Worked Questions on a Minibinder for COX Assembly Mitochondrial Protein

The target is COX assembly mitochondrial protein, in a form shared across Bilateria; the sequence shown may be one domain of it. The binder is an 86-residue minibinder of three helices. All structures and binding outcomes here are computed predictions, not laboratory measurements.

Target sequence: MDSANPDDFLRHVEKDVLIPKIMREKARVLCSDKVEVFTKCCQENGILMPVKCRSENAALKECLIAHYKDPALFEECKQEYLKEREEFRKTGIPLKKRQQQKEANSI

Starting binder sequence: SAEELKERFERILARHKNKWDEILDKLIEKLEKEGGEDSKSLIERVKELQEEFKEAFDSFEEDALFWFNLFEDNEEELEEFINAFQ

Co-folded model of the target and the binder:
């Protein structure tokens, strides 16, 4: 009887490197509107951007911090990582390669 | 690389910060040459602005370096951002 699920156990590299990488990718997408607004502000203001784009910089930083402090996002990314780990264990095919195959097939 | 892009960003920020210092220093020098009581209060306002710019650049750099690590795997987006800053 395996009362502890071995798939819930995280190695240090998984917790400190691999899951945070997924979180960075998700945070970028979740905050993409704020990235676009900030980048446009920087383009329009040039050397004045640290003063003129203060609000846009703060909004982007707040969006990213909120997601990195969100335990629900970590759990979501953990579940996504565990799913990818299980699929790699079954197929031997890394996620990046499987996603390329899925997109090619969908056309 | 992401480290190379970070160093480039830091150099661009430092150049802009120094350029603003020079602009405001020259404005202060011009106001000192003109003299007068109105010039003294205006000089104090410009010095306050100069300090606010230094603080804004330092805060901006700190915030930007924080999210640079979040985009380090997306060098194309980082380079696009840095080019917009130049």
């Amino acid at each position: 009887m395996d009362s502890a699920n071995p798939d819930d156990f995280l190695r240090h590299v998984e917790k400190d490197v691999l899951i945070p990488k997924i979180m960075r990718e998700k945070a970028r997408v979740l905050c993409s509107d704020k990235v676009e607004v900030f980048t446009k502000c920087c383009q329009e203001n040039g050397i004045l951007m640290p003063v003129k784009c203060r609000s846009e910089n703060a909004a982007l930083k707040e969006c990213l911090i909120a997601h990195y402090k969100d335990p629900a996002l970590f759990e979501e990314c953990k579940q996504e990582y565990l799913k990818e780990r299980e699929e790699f264990r079954k197929t031997g095919i890394p996620l990046k390669k499987r996603q390329q195959q899925k997109e090619a097939n969908s056309i | 690389s992401a480290e190379e892009l970070k160093e480039r960003f830091e150099r661009i920020l430092a150049r802009h910060k120094n350029k603003w210092d020079e602009i405001l220093d020259k404005l202060i020098e011009k106001l000192e040459k003109e003299g007068g009581e109105d010039s003294k209060s205006l000089i104090e306002r410009v010095k306050e602005l100069q300090e606010e710019f230094k603080e804004a650049f330092d805060s901006f750099e700190e915030d930007a370096l924080f999210w640079f690590n979040l985009f380090e795997d997306n060098e194309e987006e980082l380079e696009e951002f840095i080019n917009a800053f130049q």

In the starting model, the binder's helix 2 supplies most of the interface. Its Phe53 and Phe57 meet the target's Val51 and Pro50, while Phe60 reaches target Phe38, Met49, Pro50 and Asn57. Further along, binder Asp63 forms a salt bridge with target Lys61, Phe66 covers Ile65, and Trp67 touches Phe38 and Leu60 and hydrogen-bonds to Asn57. Leu70 then lies against target Arg24, Leu64 and Tyr68, and Phe71 against Arg28 and Val35. Helix 1 adds His16 on target Ile47 and Trp20 on Leu48. In the loop after helix 2, Asp73 pairs with target Arg24 and Asn74 touches Arg28. Helix 3 brings Phe81, Ala84 and Phe85 to target Phe38, Cys42, Gln43 and Met49.

Each mutant below is compared with the parent sequence, meaning the best design up to that point.

1. Q: State whether the mutations A56R, L70E and N74D, made together, are favourable or unfavourable for binding.
A: Unfavourable, by prediction, and plainly so; the parent sequence stays as it was. In helix 2, Ala56 only grazes the target near Pro50, while Leu70 lies against target Arg24, Leu64 and Tyr68. Asn74, in the loop, touches target Arg28. The mutant's placement is too uncertain to show new contacts. One plausible reason is that Glu70 brings a charge to a spot where leucine met the greasy side chain of Leu64, but the three mutations are not separated.

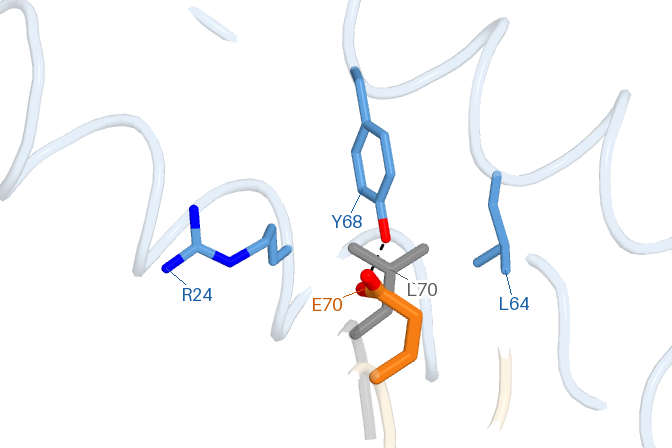
Close-up of L70E, with the old side chain in gray, the new one in orange and target residues Arg24, Leu64 and Tyr68 in blue. The close-ups each come from a single predicted structure, whose polar contacts are dashed; the description keeps to bonds found in a majority of the models.

2. Q: Does the H16V, F71E, A84L variant lose affinity for the target?
A: Yes, a plain loss of affinity is predicted, and the parent sequence is kept. His16 in helix 1 touches target Ile47, Phe71 in helix 2 covers target Arg28 and Val35, and Ala84 in helix 3 sits on target Gln43. What replaces these contacts cannot be read reliably. Glu71 could in principle suit Arg28, but its charge is a poor match for Val35, which may contribute. The blame cannot be divided among the three.

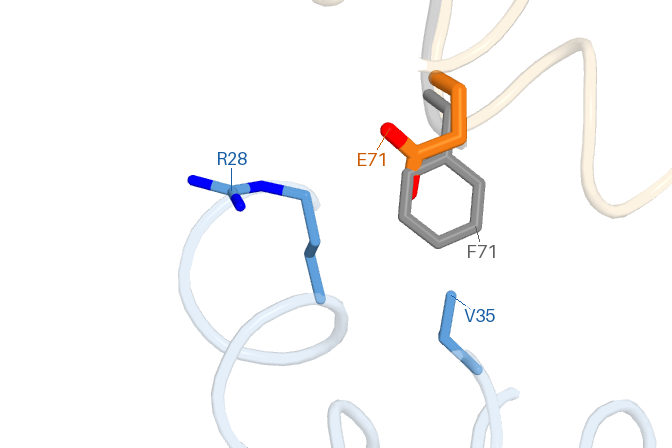
Close-up of F71E, the variant laid onto the earlier design's pose, with target residues Arg28 and Val35.

3. Q: If it isn't too much trouble, could you let me know whether F53Y with F60M is likely to hurt the interaction with the target?
A: No, the pair should actually help, with a plain predicted gain, and this mutant becomes the parent sequence. Both positions are in helix 2. Phe53 touched only target Val51; Tyr53 also meets Pro50, and its side chain hydrogen-bonds to the backbone of Ile47. Met60 keeps Phe38, Met49 and Pro50 but gives up Asn57. Nearby, binder His16, Lys19 and Ala56 gain contacts, while Phe71 loses Val35 and Phe81 loses Met49. The new hydrogen bond, which phenylalanine cannot make, may explain part of the gain, though Met60 arrived with it.

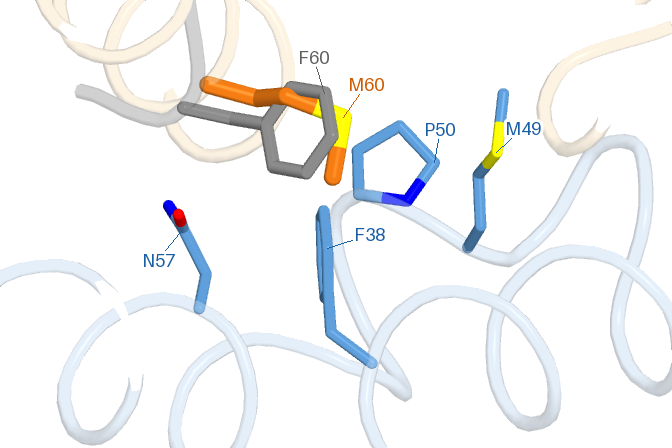
Close-up of F60M, with target residues Phe38, Met49, Pro50 and Asn57.

4. Q: I would be grateful to learn whether the K19E, F85N variant is expected to keep, gain or lose binding to the target.
A: It is likely to lose binding, and by a large margin, so the parent sequence is unchanged. Lys19 in helix 1 rests on target Ile47. Phe85, near the end of helix 3, fills a space beside target Phe38, Cys42 and Met49. No dependable placement emerges for the mutant. Asparagine is smaller and more polar than phenylalanine, so it probably serves that greasy group poorly, but K19E may share the fault.

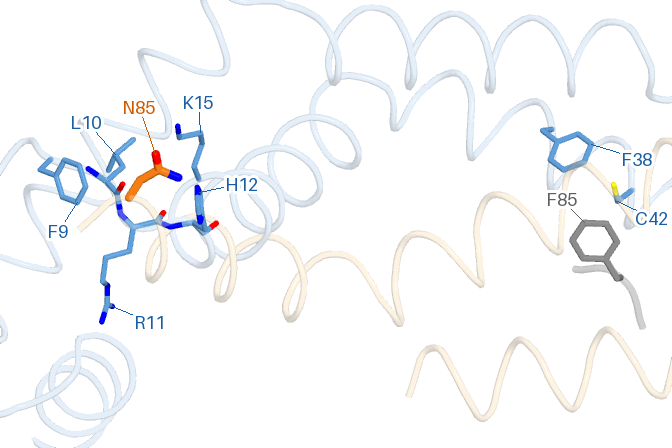
Close-up of F85N, the variant laid onto the earlier design's pose, with target residues Phe9, Leu10, Arg11, His12, Lys15, Phe38 and Cys42.

5. Q: What's the likely effect of A56G combined with L70F?
A: Likely a plain loss in binding; the parent sequence is retained. Both residues belong to helix 2. Ala56 touches target Pro50, Val51 and Arg54. Leu70 touches target Leu64, and its backbone hydrogen-bonds to Arg28. The mutant's own contacts remain unresolved. Glycine removes alanine's small methyl group and tends to loosen a helix, which may matter here, but this mutant alone cannot say which mutation costs more.

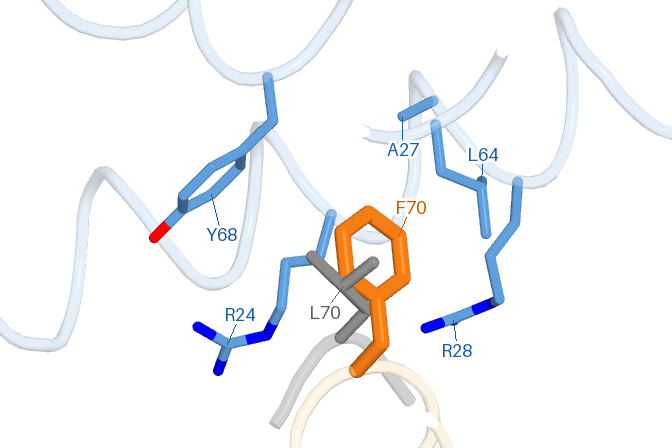
Close-up of L70F, with target residues Arg24, Ala27, Arg28, Leu64 and Tyr68.

6. Q: Would you please tell me where the E77A, F81A variant stands relative to the parent sequence in terms of binding the target?
A: Far behind it, by prediction, so the parent sequence carries on. Both positions are in helix 3. Glu77 forms a salt bridge with target Arg28, and Phe81 lies against target Phe38 and Thr39. The model offers no trustworthy view of the mutant's interface. Alanine has neither a charge for Arg28 nor a ring for Phe38, so both losses may count, in unknown shares.

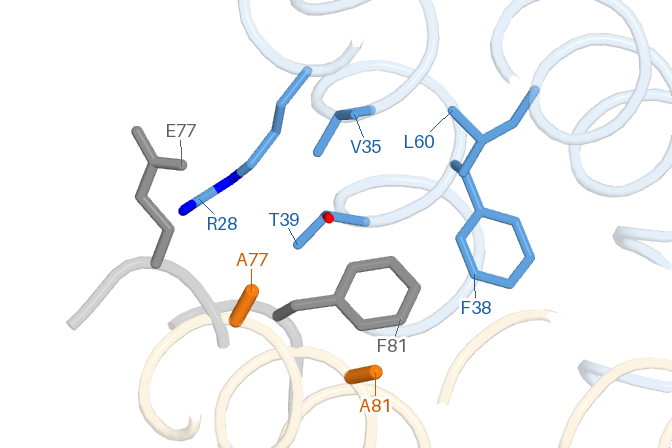
Close-up of F81A and E77A, with target residues Arg28, Val35, Phe38, Thr39 and Leu60.

7. Q: State whether F71Y, F81I and A84K, taken together, are favourable or unfavourable for binding.
A: Unfavourable, with a large predicted loss; the parent sequence does not change. Phe71 in helix 2 touches target Arg28. In helix 3, Phe81 meets target Phe38 and Thr39, and Ala84 also rests on Thr39. The mutant's replacement contacts are not clear. Isoleucine lacks the aromatic ring that Phe81 sets against Phe38, which is a possible cause, though the other two mutations could be as costly.

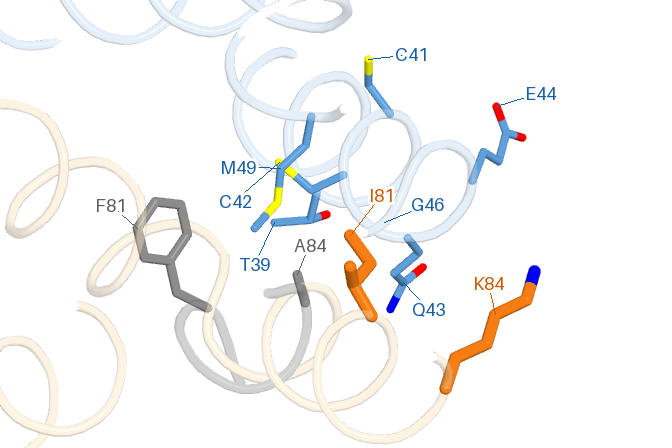
Close-up of F81I and A84K, the variant laid onto the earlier design's pose, with target residues Thr39, Cys41, Cys42, Gln43, Glu44, Gly46 and Met49.

8. Q: Does the E52L, Y53F variant lose affinity for the target?
A: Yes, affinity is predicted to fall plainly, and the parent sequence keeps Glu52 and Tyr53. These are neighbours in helix 2. Glu52 makes only marginal contact with target Arg54. Tyr53 touches target Pro50 and Val51, and its side chain hydrogen-bonds to the backbone of Ile47. The mutant's pose is unsettled, but phenylalanine has no hydroxyl and cannot make that bond, a likely part of the loss. E52L is not ruled out.

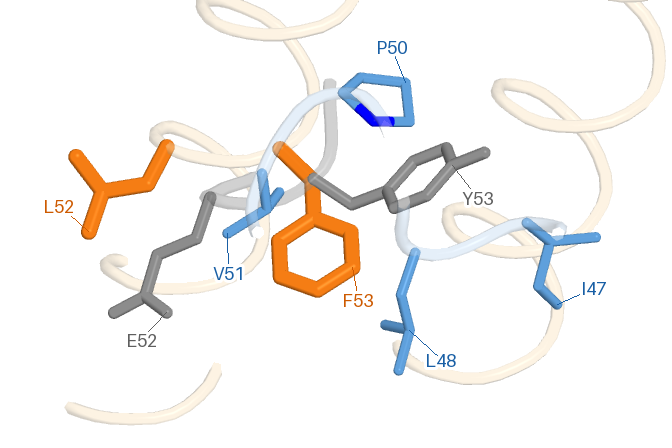
Close-up of Y53F and E52L, with target residues Ile47, Leu48, Pro50 and Val51.

9. Q: If it isn't too much trouble, could you let me know whether D73N is likely to hurt the interaction with the target?
A: Yes, it likely hurts it, to a plain degree, and Asp73 stays in the parent sequence. This loop residue touches target Lys21 and forms a salt bridge with target Arg24. The new contacts are uncertain. Asparagine is almost the same size but uncharged, so the probable cost is the lost attraction to these basic residues. With only one mutation made, the loss belongs to this position.

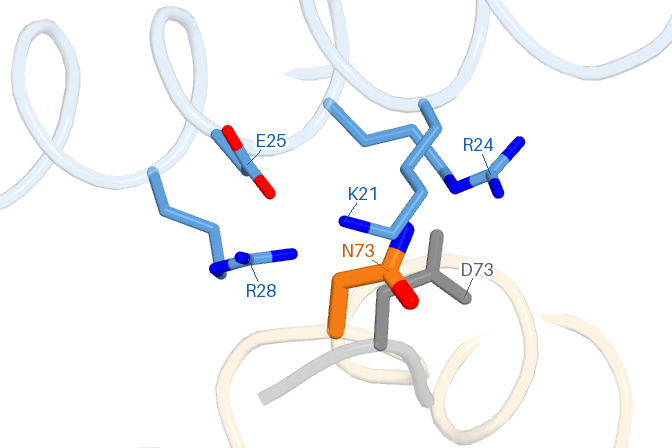
Close-up of D73N, the variant laid onto the earlier design's pose, with target residues Lys21, Arg24, Glu25 and Arg28.

10. Q: I would be grateful to learn whether the F57M, L70F variant is expected to keep, gain or lose binding to the target.
A: It is likely to gain binding, by a large margin, and it becomes the parent sequence. Both mutations are in helix 2. Met57 holds the same target Pro50 that Phe57 did. Leu70 touched only Leu64, whereas Phe70 reaches target Arg24, Ala27, Leu64 and Tyr68 and keeps its backbone hydrogen bond to Arg28. Elsewhere, binder Phe71 regains Val35, though Asp73 now lies close to the like-charged Glu25. The larger ring at 70 plausibly helps by covering more of the target, but F57M came with it and may share the credit.

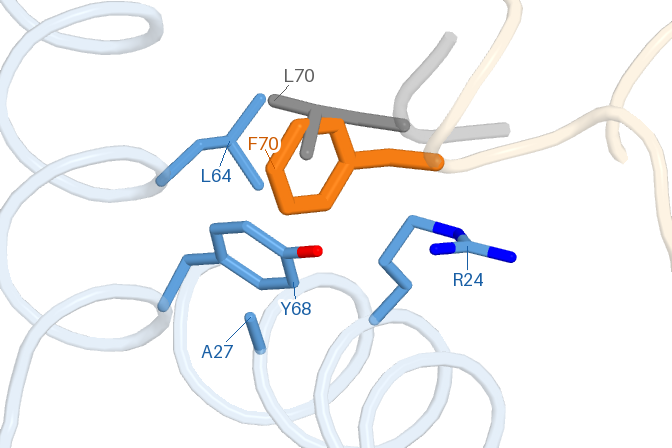
Close-up of L70F, with target residues Arg24, Ala27, Leu64 and Tyr68.

11. Q: What's the likely effect of M57F together with F66P?
A: Likely a large loss in binding, leaving the parent sequence in place. In helix 2, Met57 rests on target Pro50 and Phe66 on target Ile65. The mutant's contacts cannot be read with confidence. Phe57 served in earlier parent sequences, so suspicion falls more on Pro66, since proline tends to disrupt a helix. That remains an inference, as the two were not tried apart.

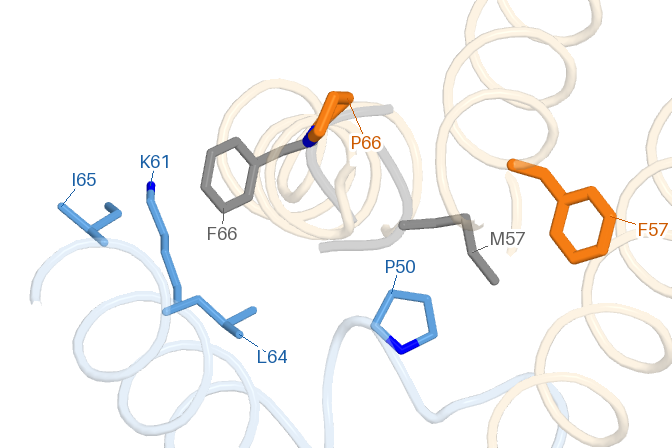
Close-up of F66P and M57F, with target residues Pro50, Lys61, Leu64 and Ile65.

12. Q: Would you please tell me where the L13M, W20F, F66M variant stands relative to the parent sequence in terms of binding the target?
A: Plainly ahead of it, by prediction, so all three mutations enter the parent sequence. In helix 1, Leu13 barely reached target Met49, and Met13 has no lasting contact. Trp20 covered target Ile47 and Leu48; Phe20 keeps only Ile47. In helix 2, Met66 does not steadily hold the Ile65 that Phe66 touched. Binder Phe81 does gain Val35. On balance, these contacts do not explain the improvement, and no single mutation can be credited.

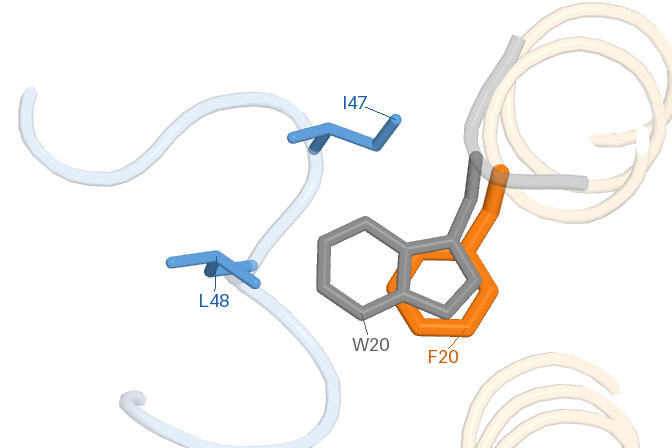
Close-up of W20F, with target residues Ile47 and Leu48.

13. Q: State whether Y53W and F70W, made together, are favourable or unfavourable for binding.
A: Unfavourable, with a large predicted drop; the parent sequence holds. In helix 2, Tyr53 touches target Ile47 and Pro50 and hydrogen-bonds through its side chain to the Ile47 backbone. Phe70 covers target Arg24, Ala27, Leu64 and Tyr68. How the mutant would sit is unclear. Tryptophan is bulkier than either residue and may not fit in one or both places.

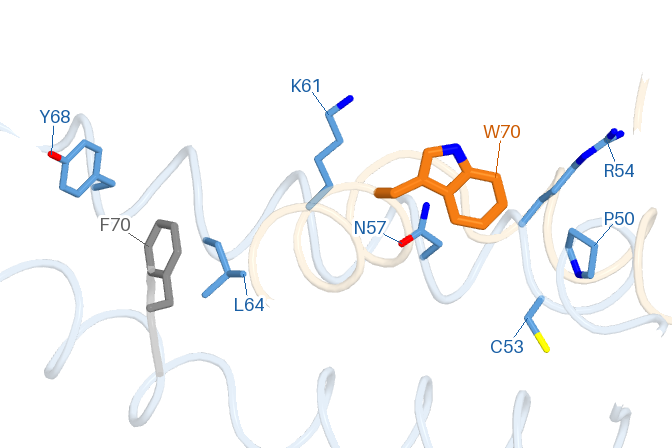
Close-up of F70W, the variant laid onto the earlier design's pose, with target residues Pro50, Cys53, Arg54, Asn57, Lys61, Leu64 and Tyr68.

14. Q: Does the Y53I, W67L, F81L variant lose affinity for the target?
A: Yes, a large loss is predicted, and the parent sequence remains. Tyr53 had its bond to the Ile47 backbone, Trp67 in helix 2 lay on target Leu60, Lys61 and Leu64, and Phe81 in helix 3 lay on target Val35, Phe38 and Thr39. The modelled binder shifts, and none of the three new residues keeps a steady contact. Swapping three aromatic side chains for smaller aliphatic ones probably weakens its hold, without showing which swap matters most.

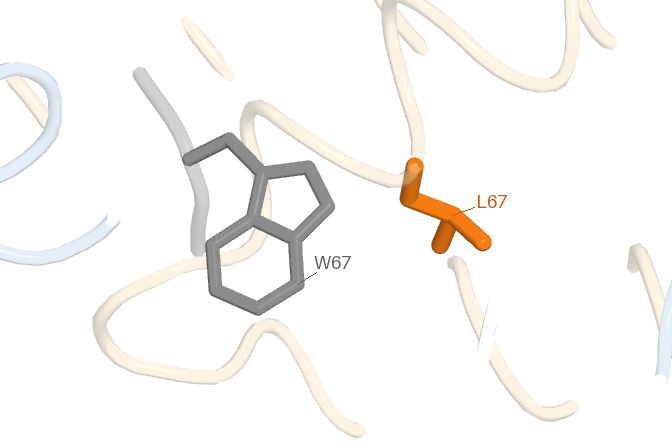
Close-up of W67L, the old binder laid onto the new pose; no target residue is close enough to be drawn.

15. Q: If it isn't too much trouble, could you let me know whether F71Q is likely to hurt the interaction with the target?
A: Yes, it likely hurts it plainly, so Phe71 stays in the parent sequence. Phe71, in helix 2, covers target Arg28 and Val35; Gln71 keeps Arg28 but drops Val35. Binder Trp67 moves onto those two residues instead, and Asp73 trades its salt bridge with Arg28 for one with Lys21. The polar glutamine is probably a weaker partner for Val35. As the only mutation, it accounts for the loss.

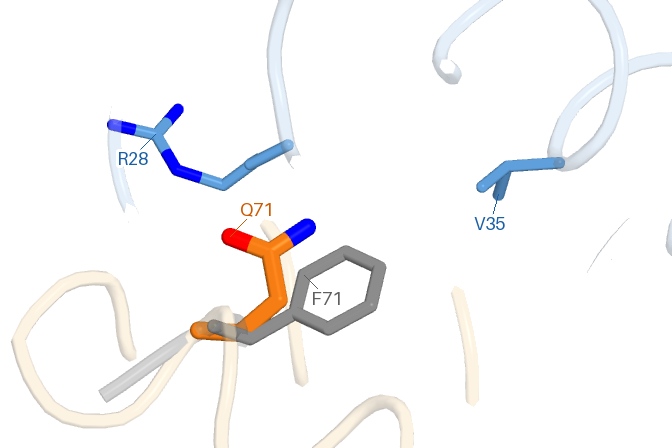
Close-up of F71Q, with target residues Arg28 and Val35.

16. Q: I would be grateful to learn whether the W67Q variant is expected to keep, gain or lose binding to the target.
A: It is likely to gain binding plainly, and Gln67 joins the parent sequence. Trp67, in helix 2, lay on target Leu60, Lys61 and Leu64. Gln67 keeps both leucines, gives up Lys61 and hydrogen-bonds to target Asn57. Two contacts elsewhere disappear: binder Asn69 with Arg24 and Phe85 with Cys42. A polar side chain that can satisfy Asn57 probably outweighs the lost ring. This mutation was made alone, so the gain is its own.

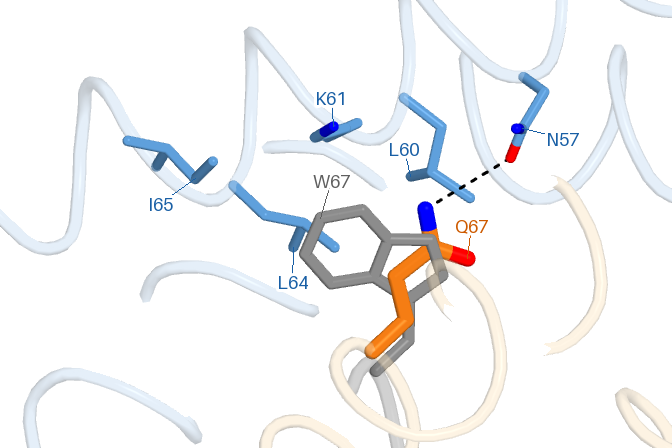
Close-up of W67Q, with target residues Asn57, Leu60, Lys61, Leu64 and Ile65.

17. Q: What's the likely effect of Y53H?
A: Likely no real change; the mutant is predicted to be about level, and the parent sequence keeps Tyr53. His53 retains the side-chain hydrogen bond to the backbone of target Ile47 but loses the tyrosine's packing against Ile47 and Pro50. Binder His16 gains Met49 and Phe85 regains Cys42. Keeping the hydrogen bond may be why so little is lost.

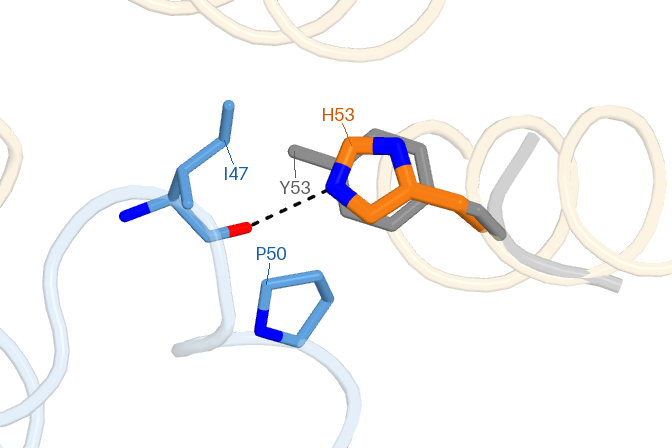
Close-up of Y53H, with target residues Ile47 and Pro50.

18. Q: Would you please tell me where the K19F, F81L variant stands relative to the parent sequence in terms of binding the target?
A: Far behind it, by prediction, and the parent sequence is unchanged. Lys19 in helix 1 touches target Ile47. Phe81 in helix 3 lies among target Val35, Phe38, Thr39 and Leu60. The mutant's contacts stay unresolved. Leucine has no aromatic ring and fills less space than phenylalanine, a possible cause, but K19F is not cleared.

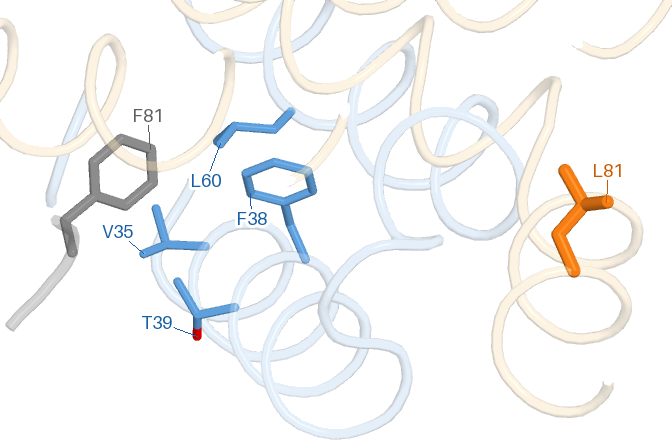
Close-up of F81L, the variant laid onto the earlier design's pose, with target residues Val35, Phe38, Thr39 and Leu60.

The overall best is the mutant from question 16. It differs from the starting design by L13M, W20F, F53Y, F57M, F60M, F66M, W67Q and L70F, and is predicted to bind far better.

Final binder sequence: SAEELKERFERIMARHKNKFDEILDKLIEKLEKEGGEDSKSLIERVKELQEEYKEAMDSMEEDALMQFNFFEDNEEELEEFINAFQ

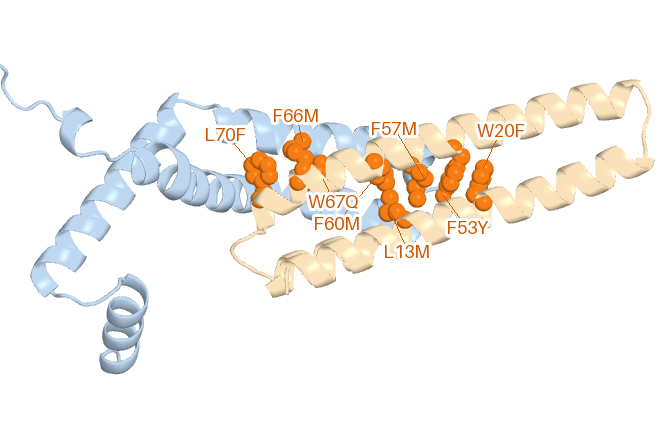
The whole final complex, with the target in pale blue, the binder in pale orange and the side chains that differ from the start as orange spheres.

What does this target want from a binder? The predictions favor a helix 2 that carries most of the interface. At 53 they favor a side chain that can hydrogen-bond to the Ile47 backbone: tyrosine and histidine come out level, while phenylalanine, tryptophan and isoleucine appear only in losing combinations. Gln67, facing Asn57 between Leu60 and Leu64, is the clearest single gain. Phe71 should stay aromatic and nonpolar for Val35, since glutamine alone is worse. Phe70 suits the patch of Arg24, Ala27, Leu64 and Tyr68, though it failed beside A56G and succeeded beside F57M. Methionine at 57, 60 and 66 is compatible with the best design, but its separate worth is untested.

Around the target's basic residues, acidic side chains are favored. Asp73 is supported by a single mutation; Glu77, opposite Arg28, only by a combined one. Asp63, paired with Lys61, was never varied. In helix 3, Phe81 looks important, as alanine, isoleucine and leucine all sit in losing sets, and Phe85 has similar but thinner support.

The predictions advise against losing the charge at 73 or placing a polar side chain at 71. More tentatively, they warn against proline at 66, tryptophan at 53 or 70, glutamate at 70 or 71, and changes to Lys19, Ala56 or Ala84, all of which were seen only alongside other mutations.